The target, a DUF7572 domain-containing protein from Caudoviricetes, is represented by this sequence: MKTAIQLDTDMSMWGEGTRHYLTSDGRSLAVKVDPGVTDDEARELNKLLEELGAPFVISGKHRIVPRPTTVLECNEDGSPIDLTPVHTLPAGTPYEDALLAAGYELTE

The starting design is a 74-residue minibinder: SLPLGANPLKDLMEMAASVSIPEAIEFLEKSIRALEELYRKLMKSPKRNRRMISYTKMLIHQFKFVLKKVRAQQ

The predicted pose of the binder on its target:
């Protein structure tokens, strides 16, 4: 069975709820268990961003549901390599289950 | 205005591929300035704004990541 261990990396660039793992076969993975922002928070952010002249908006279709748990490959330092998740799992899937779905058993 | 969905990094990379390099750089720099000012405003109430701060910080990092990649293509 392939295994993974959690690394003590500052993953704040991925947002709240992201952890960095090193696998037994040498992959670095980011697992994001993300509650997202509420509808009211997204509206507040968009109002402020418009006032500040931002050329983008936060889409409304994703703001009221918890975001799926995602597994992504990352660099050894935790920074992104690939923008596409290697696995996307139902919202609320915990870290251990997401690693199992990717083929890894979490260890100490 | 570019709509950012569940995967803002993907949306940014698609935008960057669809416009000229100078246009992508201008979009990203303007966006980062707005996001950094937003971050400063949110930090005035850090406990109340905890989730919004985390989300904004994530966007800043992702926009900067894409900007670095776009600049490398010049």
């Amino acid at each position: 069975m392939k295994t993974a261990i959690q690394l003590d990396t500052d993953m704040s660039m991925w947002g709240e709820g992201t952890r960095h793992y090193l696998t037994s076969d040498g992959r670095s993975l980011a697992v994001k268990v993300d509650p997202g922002v509420t509808d009211d928070e997204a509206r507040e952010l968009n109002k402020l961003l418009e006032e500040l002249g931002a050329p983008f908006v936060i889409s409304g279709k994703h703001r009221i549901v918890p975001r799926p748990t995602t597994v992504l490959e990352c660099n050894e330092d935790g920074s992104p390599i690939d923008l596409t998740p290697v696995h996307t799992l139902p919202a609320g899937t915990p870290y251990e289950d997401a690693l199992l779905a990717a083929g890894y058993e979490l260890t100490e | 205005s570019l709509p950012l969905g569940a995967n803002p990094l993907k949306d940014l990379m698609e935008m960057a591929a669809s416009v000229s390099i100078p246009e992508a750089i201008e979009f990203l720099e303007k966006s980062i300035r707005a996001l950094e000012e937003l971050y400063r405003k949110l930090m005035k109430s850090p406990k109340r704004n905890r989730r919004m701060i985390s989300y904004t910080k994530m966007l800043i990092h992702q926009f900067k990541f894409v900007l670095k990649k776009v600049r490398a293509q010049q």

The site combines a hydrophobic helical face (target L45, L48, L49, L52), a strand (F56 to I58), a patch around M13, W14 and L83, and several acidic residues. The binder meets it mainly with an N-terminal strand and its second and third helices. All structures and effects described here are computed predictions, assessed at the interface, rather than measurements.

## Round 1

A6E and H61M bring a large predicted gain in complex formation. In helix 3, H61 touches target M13, whereas the flexible, nonpolar methionine also reaches W14, P80 and L83. Binder E6 adds a backbone hydrogen bond to target R67. Either mutation may contribute, and both enter the baseline, the best design so far.

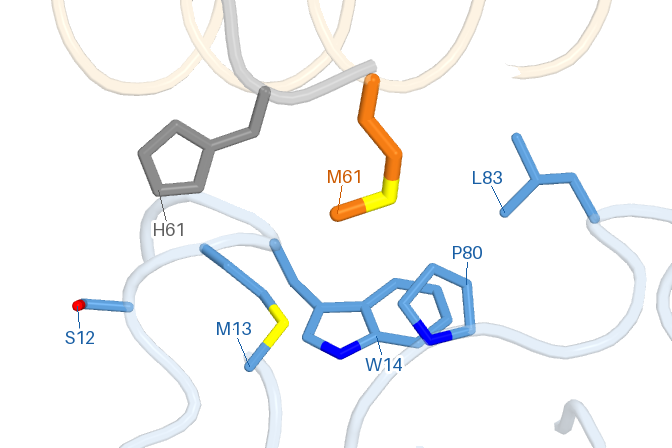
H61M, with the old side chain gray, the new one orange, and target M13, W14, P80 and L83 blue. Each close-up shows one of several predicted models, with close polar atoms joined by dashes; the text counts only contacts that most of the models share.

## Round 2

When L38I, R51K and F65P are applied, predicted binding weakens sharply, so the baseline stands. Position 65 loses target D82 and L83, and proline may also distort helix 3. The other changes look milder: I38 stays among the target's leucines, and K51 keeps the salt bridge to target E41.

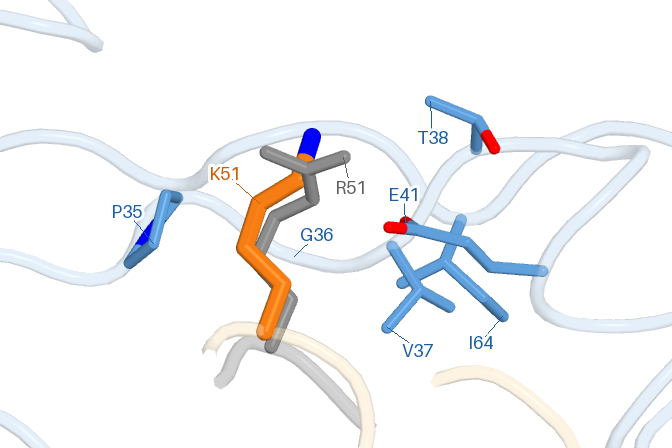
R51K beside target E41 and I64.

## Round 3

The model suggests that P3Y, L4Y and K41I leave affinity about where it was, and none is kept. Position 4 gives up its backbone hydrogen bonds to target V57 and S59, but the tyrosine engages target H62, which may compensate. I41 still touches target L52.

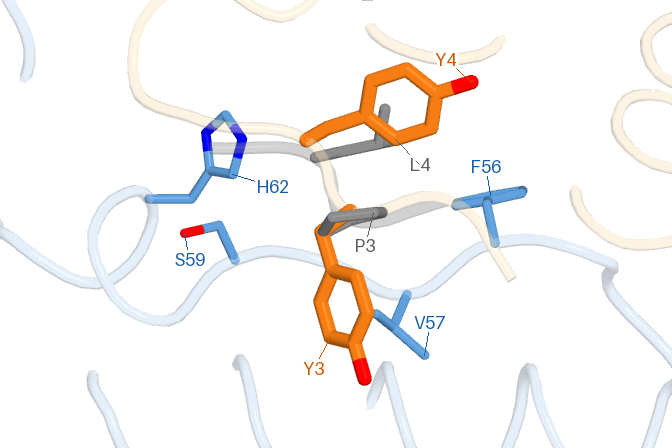
L4Y and P3Y near target F56, V57, S59 and H62.

## Round 4

With P3V, L38V and R48N, the target is expected to be held about as tightly, and the baseline stays. V3 lies against target V57 and S59, while the shorter V38 loses target L45. The salt bridge from position 48 to target E44 disappears, suggesting that it is dispensable or offset.

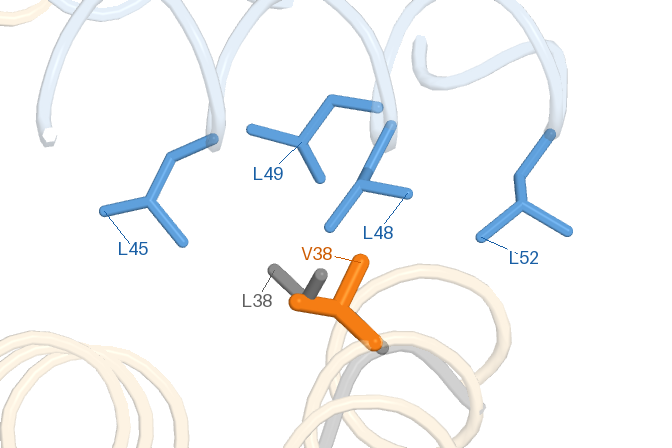
L38V facing target L45, L48, L49 and L52.

## Round 5

P3E, L9A and M58K amount to a modelled gain for binding. E3 hydrogen-bonds to target S59, which proline only grazed. K58 forms a salt bridge with target D34, despite the nearby positive charge of target K32, and A9 retains target L83. The new polar contacts plausibly help, and all three mutations join the baseline.

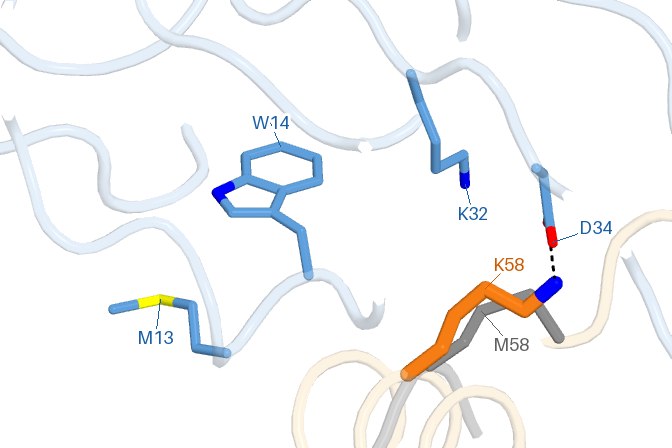
M58K near target K32 and D34.

## Round 6

For L2A, L38Y and M52L, the predicted consequence is a large loss, and they are discarded. A2 preserves the strand pairing, but position 52 loses target E44 and L45, and Y38 loses target L49. The bulky ring may fit poorly between the helices.

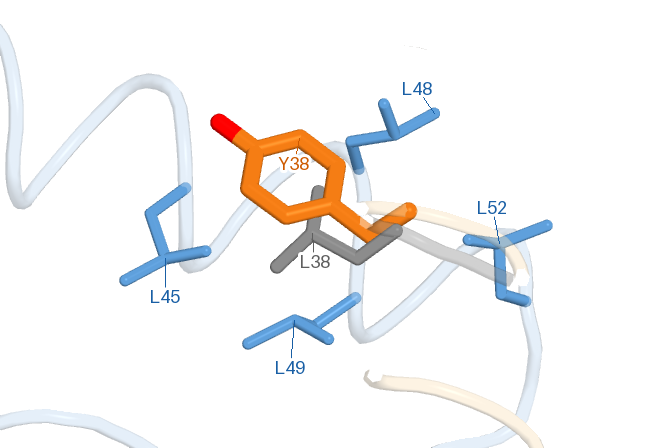
L38Y opposite target L45, L48 and L49.

## Round 7

Applying R50A and K57L should weaken binding greatly, so neither is retained. Alanine removes the salt bridge to target E16, and L57 only brushes target S12, where lysine rested. This polar edge appears to favor long, charged partners, although the two effects cannot be separated.

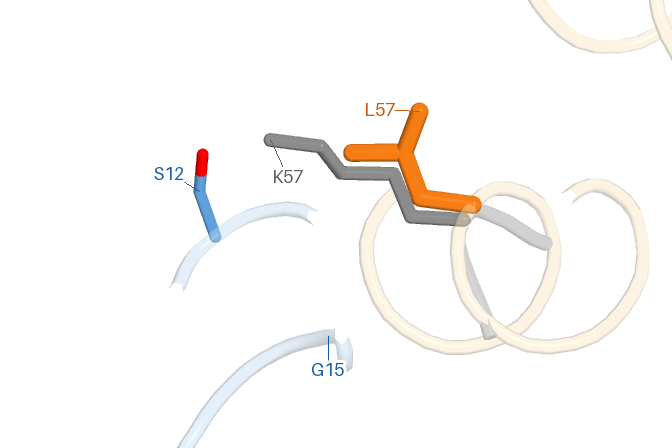
K57L beside target S12 and G15.

## Round 8

L2F, R51V and Y55F leave modelled affinity far lower and are dropped. V51 still touches target E41 but cannot pair with its charge, and F2 loses a backbone hydrogen bond to target P55. Binder F55 keeps the tyrosine's hydrophobic contacts, making it a less obvious cause.

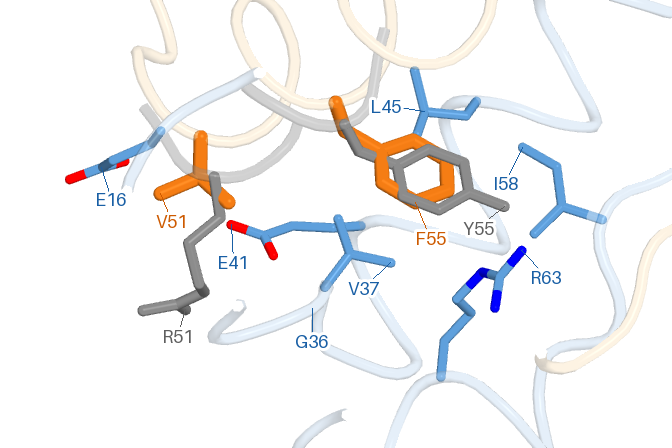
R51V and Y55F with target V37, E41, L45 and I58.

## Round 9

With K30I and K57W, the target is predicted to be held much more weakly, and the baseline remains. I30 keeps target P55, and W57 gains target M13 and W14. However, salt bridges to target R67 and E44 vanish elsewhere, so accommodating tryptophan may shift the binder.

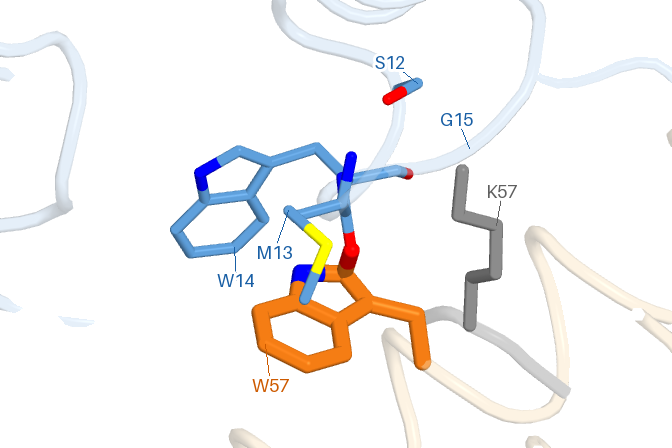
K57W near target S12, M13 and W14.

## Round 10

S54N, Y55E and F63H are roughly neutral for computed binding and are not adopted. N54 keeps the hydrogen bond to the target's E16 backbone and adds one to D34. This may offset E55, which loses target I58 and brings like charge near D34. H63 retains target F56.

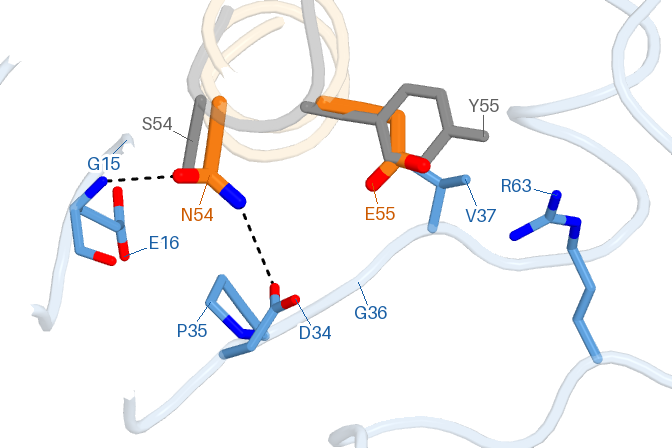
Y55E and S54N among target E16, D34, P35 and V37.

## Round 11

F27V, S31L and M52Y make little predicted difference to complex formation, leaving the baseline in place. V27 loses target P55, but the larger L31 and Y52 keep their predecessors' partners. Unlike leucine earlier, Y52 still spans target E41, E44 and L45.

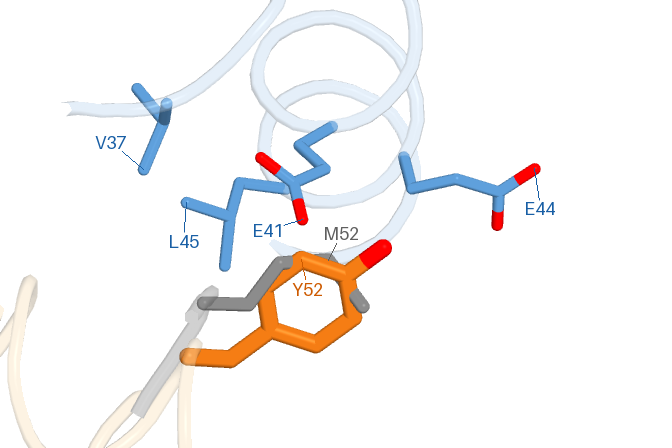
M52Y against target E41, E44 and L45.

## Round 12

When E3F, L59V and F63W are introduced, binding is expected to weaken, and they are set aside. F3 cannot make the side-chain hydrogen bond to target S59, and binder L2 loses its backbone bond to target P55. W63 stays on target F56, while V59 has no stable partner. Looser strand pairing is one possible cause.

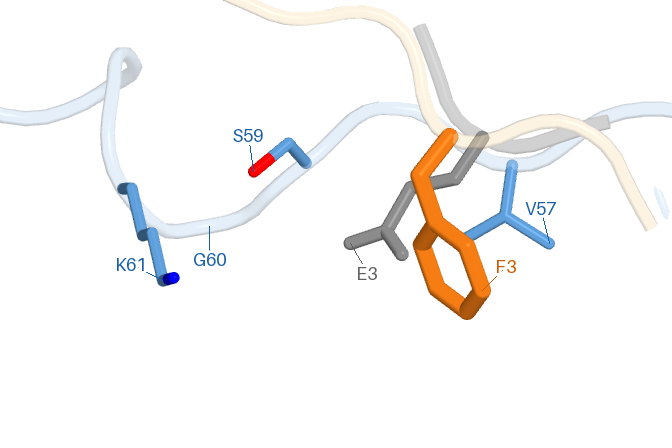
E3F beside target V57 and S59.

## Round 13

The model suggests that S31F and K58H leave affinity essentially unchanged, so neither is carried forward. F31 retains target P55 and F56. H58 trades the salt bridge to target D34 for contact with W14 and K32, perhaps also relieving repulsion from the latter.

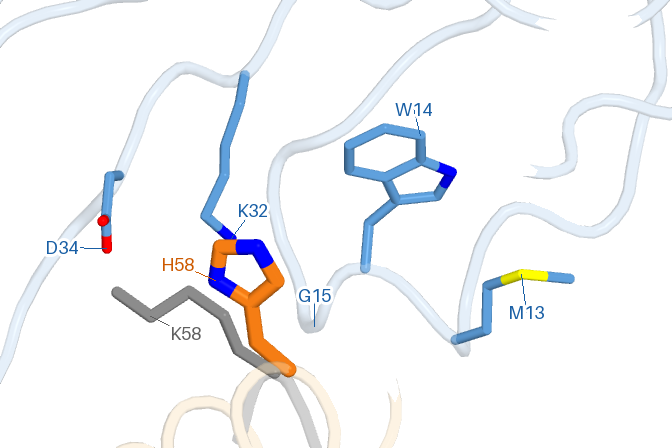
K58H near target W14, K32 and D34.

## Round 14

Under L4S and E6F, the predicted hold on the target is weaker, and both are rejected. Positions 2 and 4 lose their backbone bonds to the target's strand region, while F6 replaces the salt bridge to target R67 with packing and a backbone bond. The unpaired strand is a likely cost.

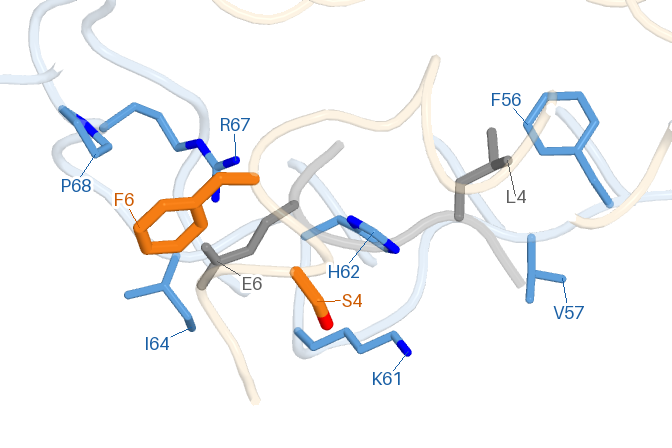
E6F and L4S with target F56, V57 and R67.

## Round 15

K30I, E37N and F63M hardly alter modelled binding, and the baseline is kept. They still contact target P55, L52 and F56, respectively, suggesting that these contacts accept varied side chains. The tolerance of I30 here points toward K57W in round 9, without proving it responsible.

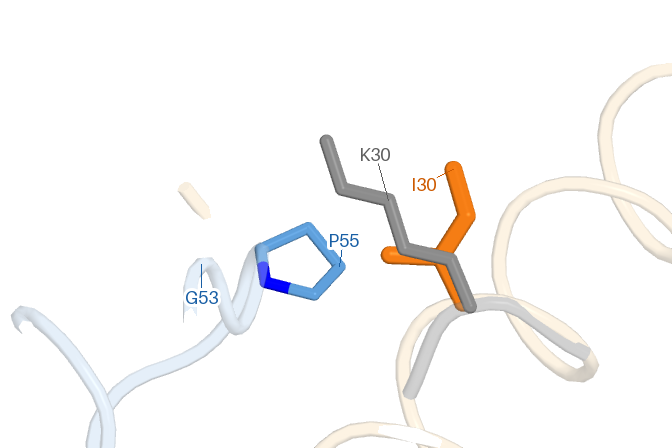
K30I next to target G53 and P55.

## Round 16

L38Q, S54D and F65N produce a large computed loss and are discarded. Q38 puts a polar amide among the target's leucines. D54 loses the hydrogen bond to target E16, whose charge may repel it, and N65 abandons target P80, I81 and L83. Each could contribute.

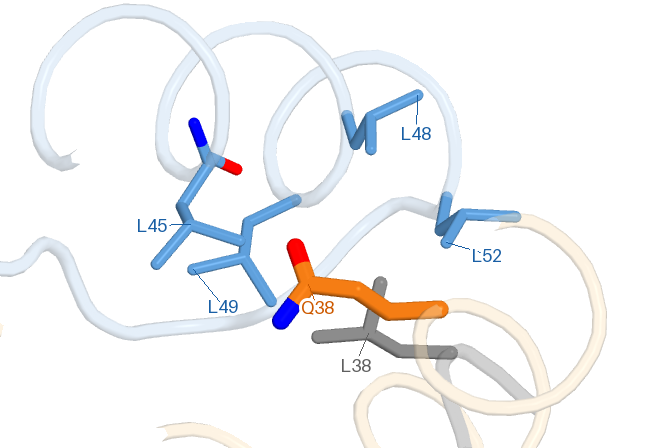
L38Q among target L45, L48, L49 and L52.

## Round 17

Applying L4P and R51M is predicted to weaken binding severely, so neither is kept. Proline lacks a backbone amide hydrogen, and position 4 loses target V57 and S59 without finding a substitute as tyrosine did. The uncharged M51 forfeits the salt bridge to target E41, probably adding to the cost.

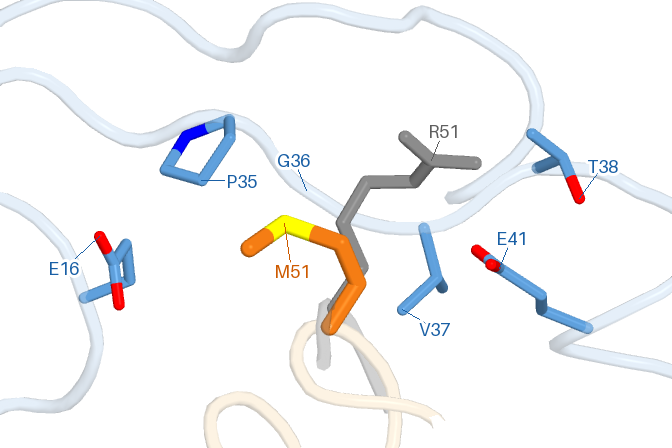
R51M near target E16, P35 and E41.

## Round 18

E3R and L59R leave modelled affinity about level and are not adopted. R3 keeps target V57 but loses the hydrogen bond to S59, and binder R59 makes no lasting contact. Losing that bond alone therefore seems insufficient to explain round 12.

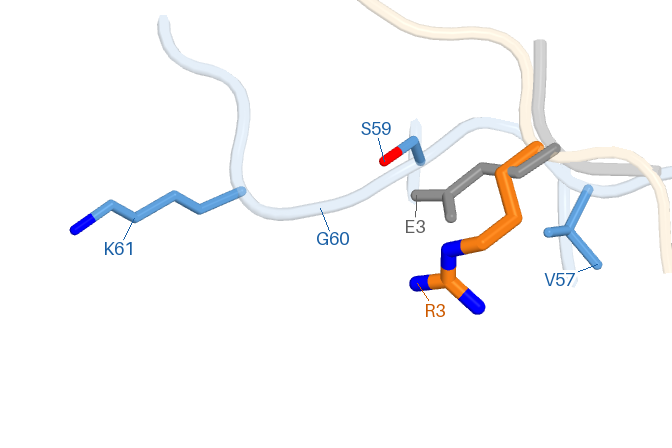
E3R beside target V57 and S59.

## What the predictions favor

The best design, predicted to bind far better than the start, carries P3E, A6E, L9A, M58K and H61M: SLELGENPAKDLMEMAASVSIPEAIEFLEKSIRALEELYRKLMKSPKRNRRMISYTKKLIMQFKFVLKKVRAQQ

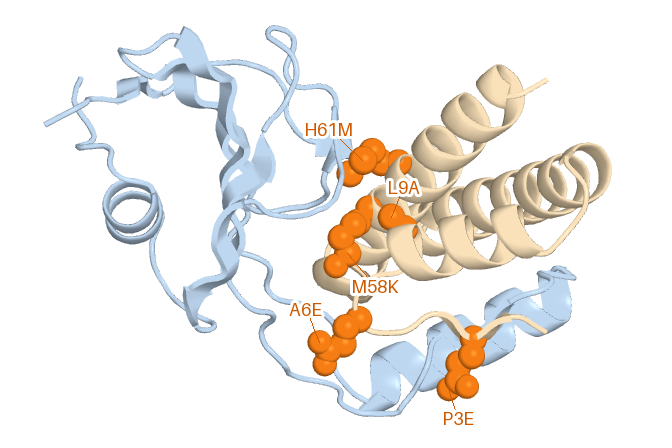
The final complex, with the target pale blue, the binder pale orange and the mutated side chains as orange spheres.

The predictions favor a binder whose L2 and L4 pair with the target's backbone, with a compact aliphatic residue at 38 against the target's leucines and a long side chain at 52. Hydrophobic M61 and F65 suit the patch around target M13, P80 and L83. At the rim, they favor positive residues at 50 and 51 for target E16 and E41, and a neutral hydrogen-bond donor at 54. Binder positions 3, 31 and 58 appear more permissive.

Because every mutation comes in a group, individual roles remain inferences. With that caution, the predictions argue against proline or serine at 4, bulky or polar residues at 38, uncharged residues at 50 and 51, aspartate at 54, large hydrophobic residues at 57, and proline or asparagine at 65.